Fitting a nanobody to the terminal helix of a SUKH superfamily protein

A surface that mixes exposed leucines with polar side chains and backbone groups poses a double problem: a binder has to cover the greasy parts while leaving the polar parts with hydrogen-bond partners. The target here, a SUKH superfamily protein from Cytophagales, presents such a surface where its C-terminal helical stretch lies beside an N-terminal loop. Every structure and effect on binding described here comes from computation, and none from an experiment.

Target sequence: MDKTWLEPWGVVSESQKAAIKNQLQAEITLYHPLFEEQLEPIGRSFASDDVLFLREGGKLAVVHLTWSGPGDDEYPLTEFFSTWSEFASKKMALDNLSY

Starting nanobody: QVQLVESGGGLVQAGGSLRLSCTASGRSISSMNTAWFRQAPGKEREFLATVLFDNGKKYYMDSVKGRFTISRDKGKNTVYLQMDSLKPEDTAVYYCTALDKAREGKLYWGQGTQVTVSS

Residues are numbered sequentially along each chain, without an antibody numbering scheme. In the starting model, binder N33 and A35 in CDR1 and L99 in CDR3 gather around target L97, and N33 also hydrogen-bonds to its backbone. Binder K101 lies against target S98 and Y99. From the framework, F37, F47 and M61 together cover target L6, A88, S89 and A93, while E44 pairs with target K90. Binder Y59 and D62 reach the target's N-terminal loop.

Each variant is made from the running best, initially this starting design, and compared with it. Changes carry forward only when the prediction improves.

The variant T50->Q/L52->N/Y59->S is predicted to bind far worse. All three changes fall in CDR2. Beforehand, Y59 rests on target L6 and hydrogen-bonds to target E7, while T50 and L52 only graze the area around target N96. Serine is probably too short to do the tyrosine's work, but the model cannot place this variant reliably, and the three effects cannot be separated.

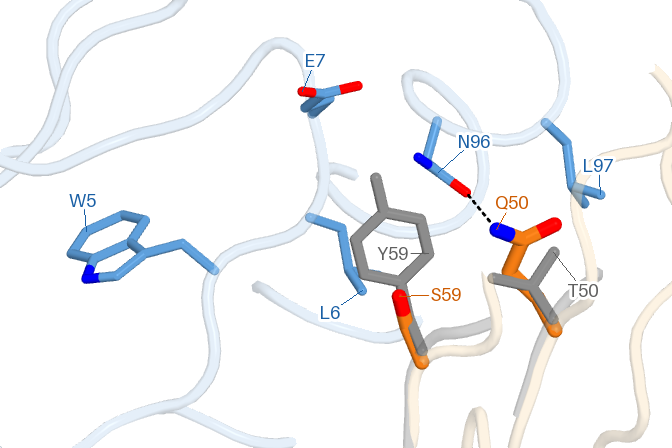
Y59->S and T50->Q near target L6, E7, N96 and L97, with old side chains gray, new ones orange and target residues blue. Only one of the repeated predictions is pictured each time, with dashes for its possible hydrogen bonds; the text counts only contacts that most of the models share.

With G56->D/G105->N, predicted binding is improved, and this becomes the running best. Position 56 in CDR2 makes no lasting contact as either residue. In CDR3, the new N105 brushes target S98, and elsewhere the backbone of binder R45 gains a hydrogen bond to target S89. Replacing flexible glycines may steady the loops, although neither change can be credited alone.

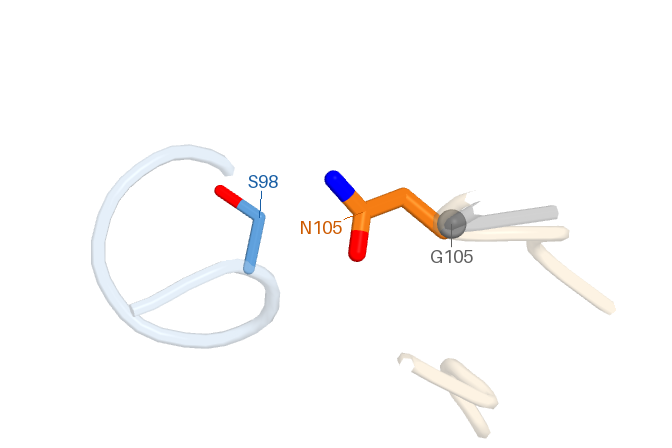
G105->N beside target S98.

T50->Q/K57->N makes the nanobody much less likely to bind, by the model. In the running best, these CDR2 residues do different jobs: T50 sits lightly against target L6, N96 and L97, and K57 forms a salt bridge with target E7. No dependable complex emerges after the changes. Asparagine cannot supply the charge, and since both variants with glutamine at 50 fare badly, that longer side chain may crowd the interface.

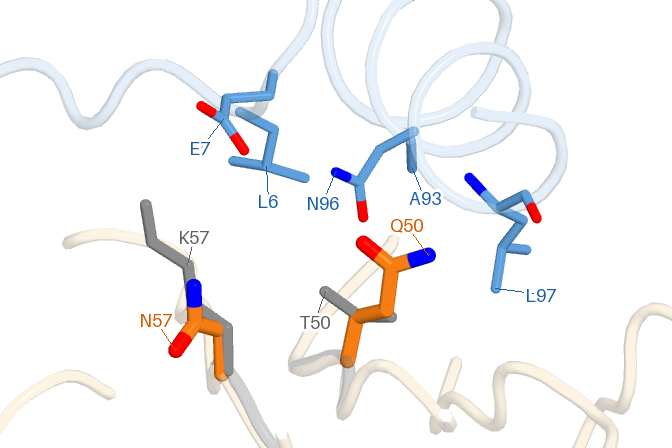
T50->Q/K57->N laid onto the earlier design's pose, with target L6, E7, A93, N96 and L97.

N33->E/L107->F is expected to reduce affinity sharply. Binder N33 both touches target L97 and bonds to its backbone, while L107 in CDR3 skims target L94 and L97. The variant's placement is uncertain, so any explanation is an inference. Glutamate would bring a charge next to a leucine and lacks the amide's hydrogen-bond donor, and phenylalanine would add bulk nearby.

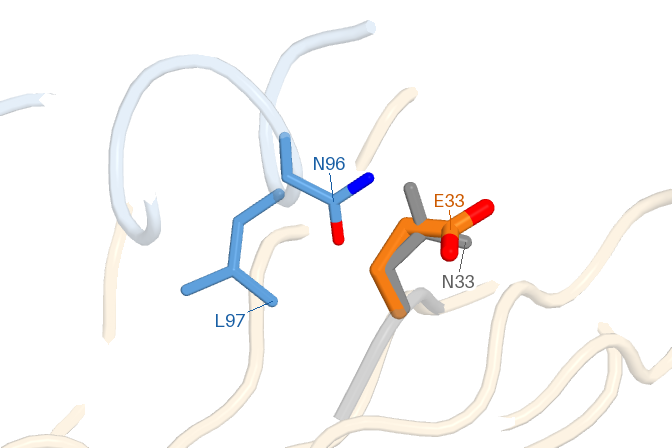
N33->E superimposed on the earlier pose, beside target N96 and L97.

For N33->T/L99->V, predicted binding is greatly reduced, and the model finds no settled arrangement. Both original residues press against target L97, with binder L99 also reaching target S98. Threonine remains polar, but its hydroxyl sits closer to the main chain than asparagine's amide does and may miss the target backbone. This pair does not reveal what valine does by itself.

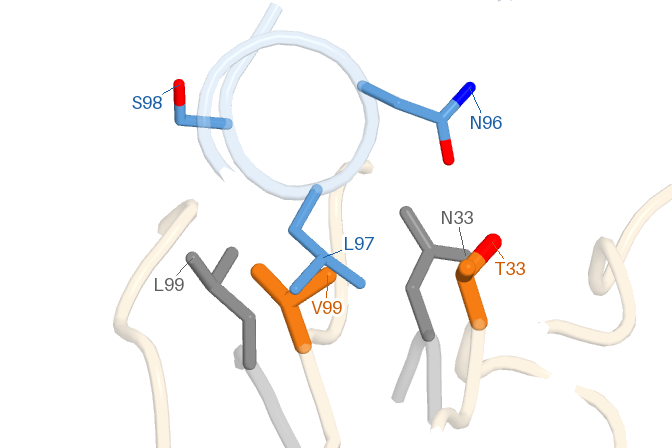
N33->T/L99->V around target N96, L97 and S98.

The combination N33->T/T50->A/L99->I is predicted to bind much worse. It removes the amide that bonds to target L97, trims a lightly contacting CDR2 residue and reshapes the CDR3 side chain against target L97 and S98. The new contacts cannot be read with confidence. N33->T is shared with the previous variant, which makes it a suspect without isolating it.

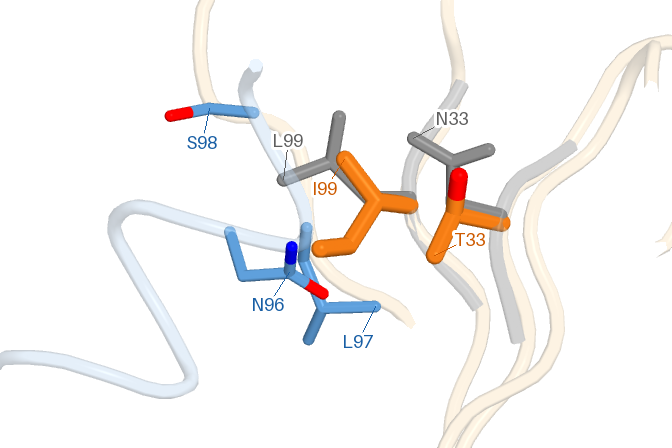
L99->I and N33->T overlaid on the earlier pose, with target N96, L97 and S98.

After K57->R/L99->K, the model rates binding as far less likely and offers no trustworthy pose. Arginine keeps the positive charge that binder K57 presents to target E7. Lysine at 99 is the more drastic substitution, putting a charge where a hydrocarbon meets target L97. Stripping water from an unpaired charge is costly, so that is the more plausible cause.

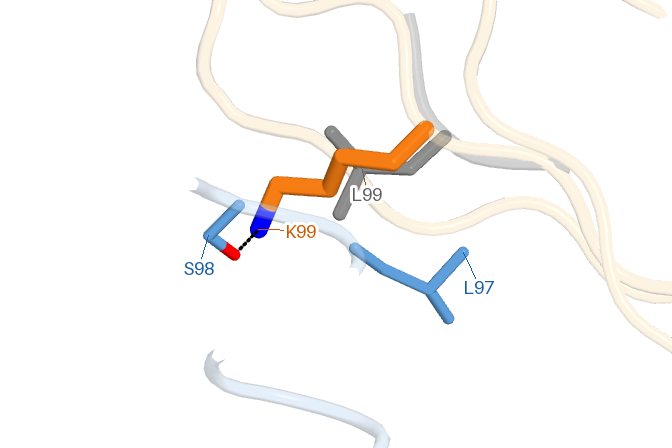
L99->K next to target L97 and S98.

T50->G/L107->E brings a large reduction in predicted binding. Both original side chains make only glancing contacts, including with target L97, and the variant has no well-defined position on the target. Glycine may leave a gap or loosen CDR2, while glutamate would bring a charge close to target L94 and L97. A light contact does not guarantee that a position is free to change.

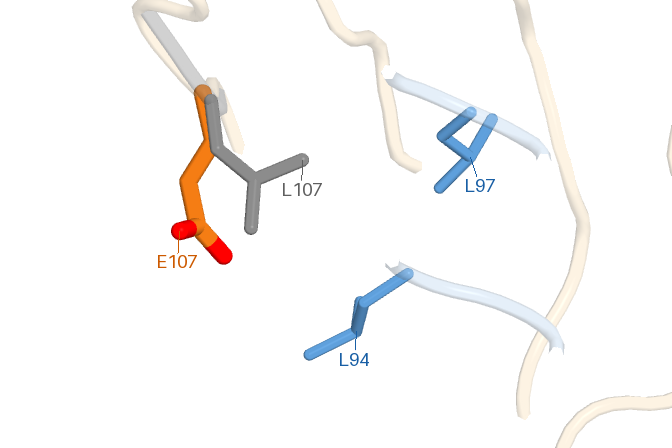
L107->E placed on the earlier pose, near target L94 and L97.

T34->Y/L99->I leaves predicted binding essentially unchanged, so neither change is kept. Isoleucine meets target L97 and S98 as leucine does, and position 34 in CDR1 stays at the fringe of target L97 even as tyrosine. Binder T50 gains a hydrogen bond to target N96 and firmer contact with L97, while binder R45 loses its bond to target S89. These shifts may cancel. The tolerance of isoleucine here suggests that N33->T/T50->A/L99->I suffers mainly from its other changes.

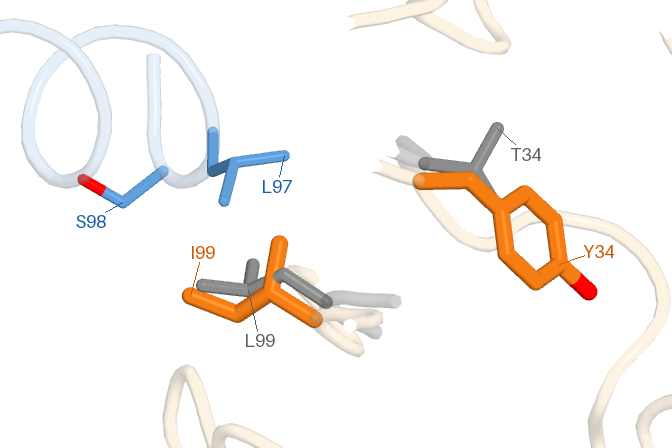
T34->Y/L99->I with target L97 and S98.

The variant Y59->L/T97->K/N105->S is much less likely to bind, by the model. In the running best, Y59 lies against target L6 and N96 and hydrogen-bonds to target E7. In CDR3, binder T97 just reaches target L97, and N105 just reaches target S98. With no reliable structure to inspect, the lost aromatic ring and a new charge near target L97 are both reasonable explanations.

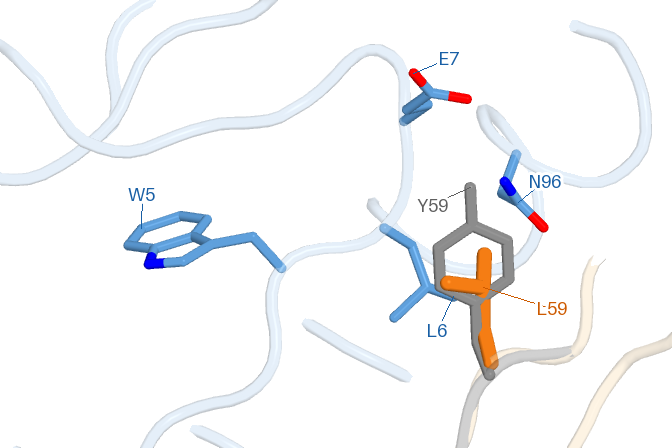
Y59->L set onto the earlier pose, among target W5, L6, E7 and N96.

L99->V/R103->Y is expected to enhance affinity, and both CDR3 changes join the running best. Valine keeps the contact with target L97 but gives up S98, and position 103 has no steady contact before or after. Binder K101 and N105 now hydrogen-bond to the backbone of target S98. Meanwhile, binder R45 loses its bond to target S89, and binder K57 and Y59 lose their links to target E7. The smaller valine may let CDR3 settle against the target's tail, though tyrosine could contribute indirectly. The result also casts more suspicion on threonine in N33->T/L99->V.

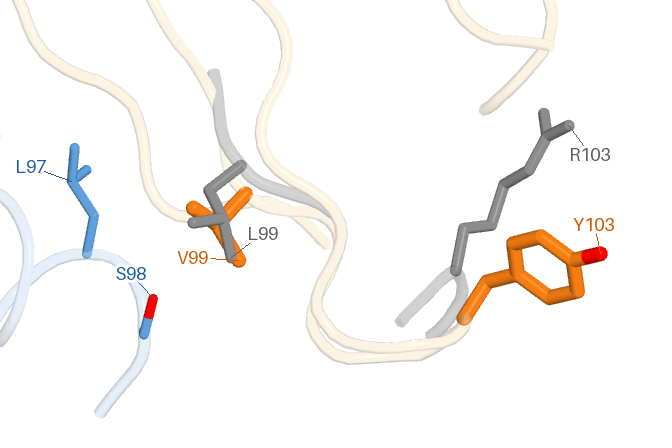
L99->V/R103->Y shown with target L97 and S98.

With I29->S/K58->T, predicted binding stays about the same, and the running best stands. Neither position 29 in CDR1 nor position 58 in CDR2 engages the target consistently, with the old side chain or the new, which fits the neutral result.

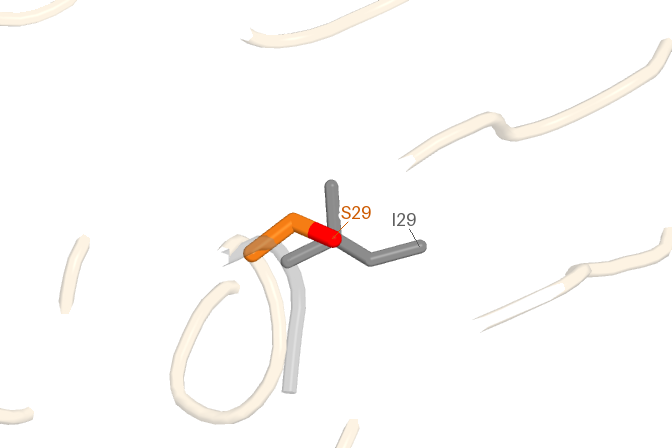
I29->S, with no target residue close enough to draw.

I29->S/D54->R is predicted to bind about as well as the running best and is not carried forward. Neither residue holds a contact with the target, even after the charge reversal in CDR2. Elsewhere, binder K57, Y59 and D62 pick up contacts with target E7, N96 and T4, respectively, while binder K101 and N105 lose hydrogen bonds to the backbone of target Y99 and S98. Gains on one side may offset losses on the other.

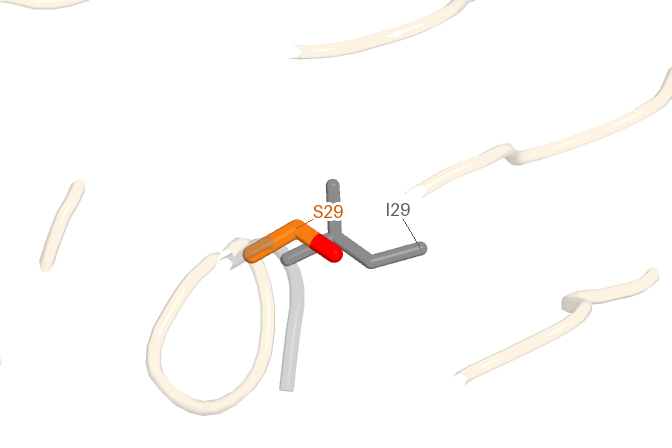
I29->S in this variant, without any target residue in drawing range.

V99->I/L107->M is predicted to bind far worse. Here the model does give a readable interface: isoleucine touches target S98 as well as L97, and methionine lies against target L94 and L97, where leucine only grazed the latter. These contacts do not explain the loss. Crowding around target L97 is possible, and added contact is evidently no assurance of a better prediction.

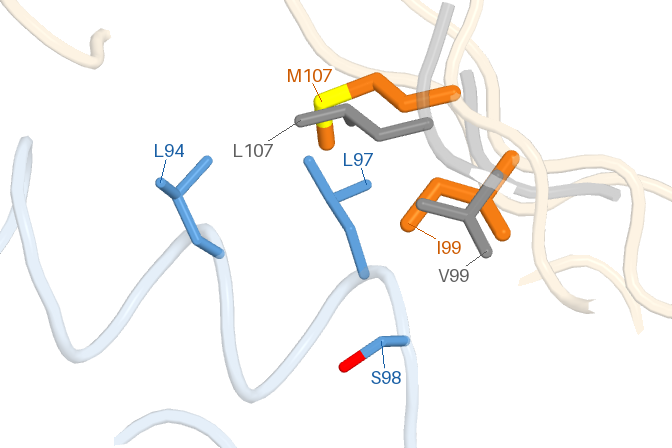
V99->I/L107->M beside target L94, L97 and S98.

Predicted binding is strongly reduced by N33->D/V99->A, and the complex becomes uncertain. Both original residues flank target L97. Aspartate has nearly the shape of asparagine, but it is charged and its side chain cannot donate a hydrogen bond to a backbone carbonyl. Alanine offers the target leucine less nonpolar surface than valine does. Either change could account for the drop.

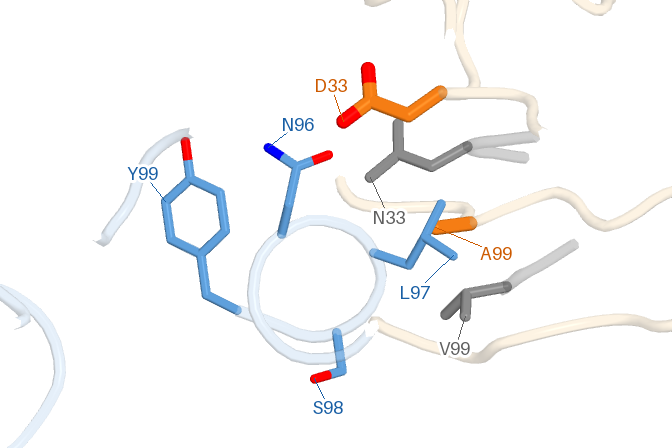
N33->D/V99->A alongside target N96, L97, S98 and Y99.

The variant T34->M/L52->N/K58->T is predicted to bind better and becomes the running best. The changed residues behave much as before: M34 grazes target L97, N52 grazes target N96, and T58 has no regular partner. The gains appear elsewhere, as binder F47 settles against target A88 and binder K101 against target Y99. An indirect adjustment of fit seems likely, with no single change identifiable as its source. L52->N is acceptable in this setting, which points toward the other changes in T50->Q/L52->N/Y59->S.

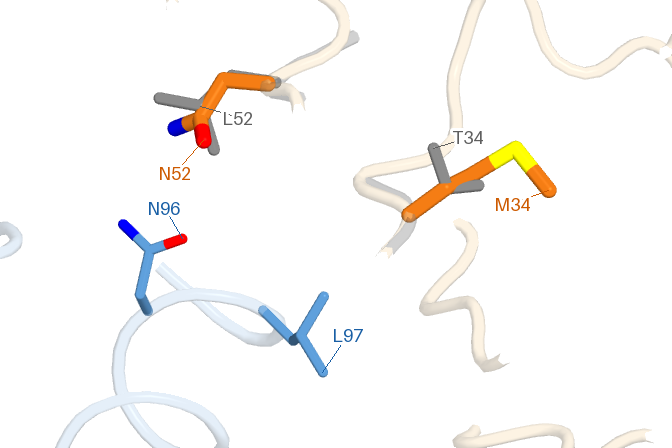
T34->M and L52->N near target N96 and L97.

N33->F/V99->I is expected to reduce affinity greatly. In the running best, N33 hydrogen-bonds to the backbone of target N96 and L97, and it joins V99 in cradling that leucine. The model cannot seat the variant with confidence. Phenylalanine could cover a leucine in principle, but its ring cannot make those bonds and may not fit, especially with a larger residue at binder position 99.

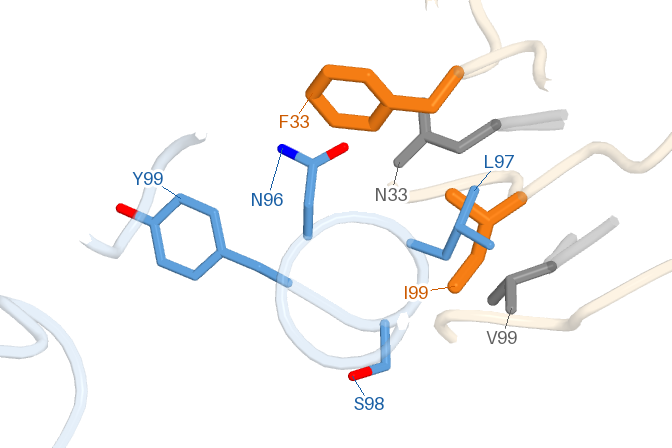
N33->F/V99->I with target N96, L97, S98 and Y99.

With N33->F/Y59->E/N105->Q, the nanobody is far less likely to bind, by the model, and no convincing pose remains. Each replaced residue bonds to the target backbone: N33 at N96 and L97, Y59 at T4, and N105 at S98. Binder Y59 also covers target T4 and L6, a job poorly suited to glutamate. The changes probably disturb both the loop and tail contacts, in unknown proportions.

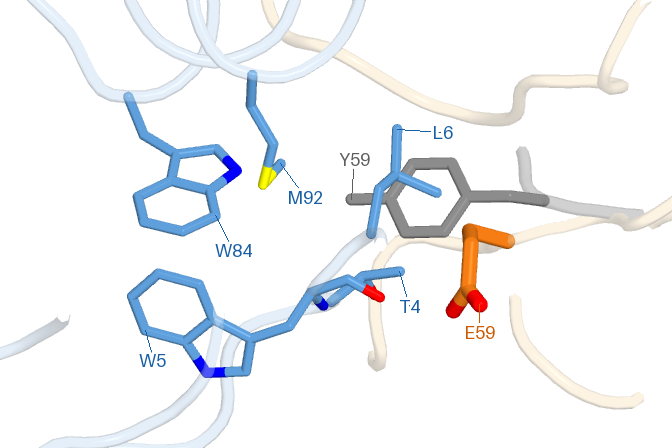
Y59->E among target T4, W5, L6, W84 and M92.

The best design overall carries T34->M/L52->N/G56->D/K58->T/L99->V/R103->Y/G105->N. It is predicted to bind far better than the starting nanobody, and its interface is modelled with confidence.

Final sequence: QVQLVESGGGLVQAGGSLRLSCTASGRSISSMNMAWFRQAPGKEREFLATVNFDNDKTYYMDSVKGRFTISRDKGKNTVYLQMDSLKPEDTAVYYCTAVDKAYENKLYWGQGTQVTVSS

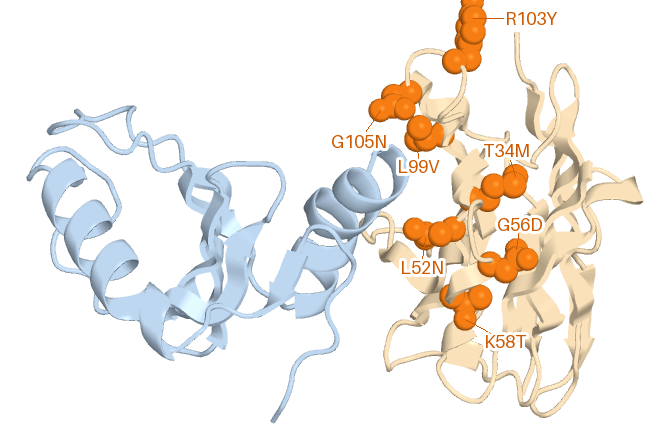
The whole final complex, with the target pale blue, the binder pale orange and the side chains that differ from the start as orange spheres.

The predictions favor a binder that surrounds target L97 with compact side chains and hydrogen-bonds to the backbone around it. Binder N33 does both, A35 and V99 supply nonpolar contact, and K101 and N105 hold the backbone of the target's tail. Aromatic residues cover the neighboring surface, with binder Y59 on target T4 and L6, F47 on target L6, A88, S89 and A93, and F37 on target S89. Binder T50 adds contact with target L6, M61 meets target S85 and A88, and E44 pairs with target K90 despite lying near the like-charged E86. Binder A35 and the framework residues are never varied, so their roles rest on the modelled structure alone.

The predictions favor keeping asparagine at binder position 33, threonine at 50, tyrosine at 59, a modest branched hydrocarbon such as valine at 99, and leucine at 107. They disfavor new charges facing target L97, replacement of the N33 amide or the Y59 ring, and larger side chains at 50 or 107, although each of these lessons comes from changes made in combination. Most of the retained changes lie at the rim of the interface or away from it, so the favored approach is to preserve the central chemistry and adjust the loops around it.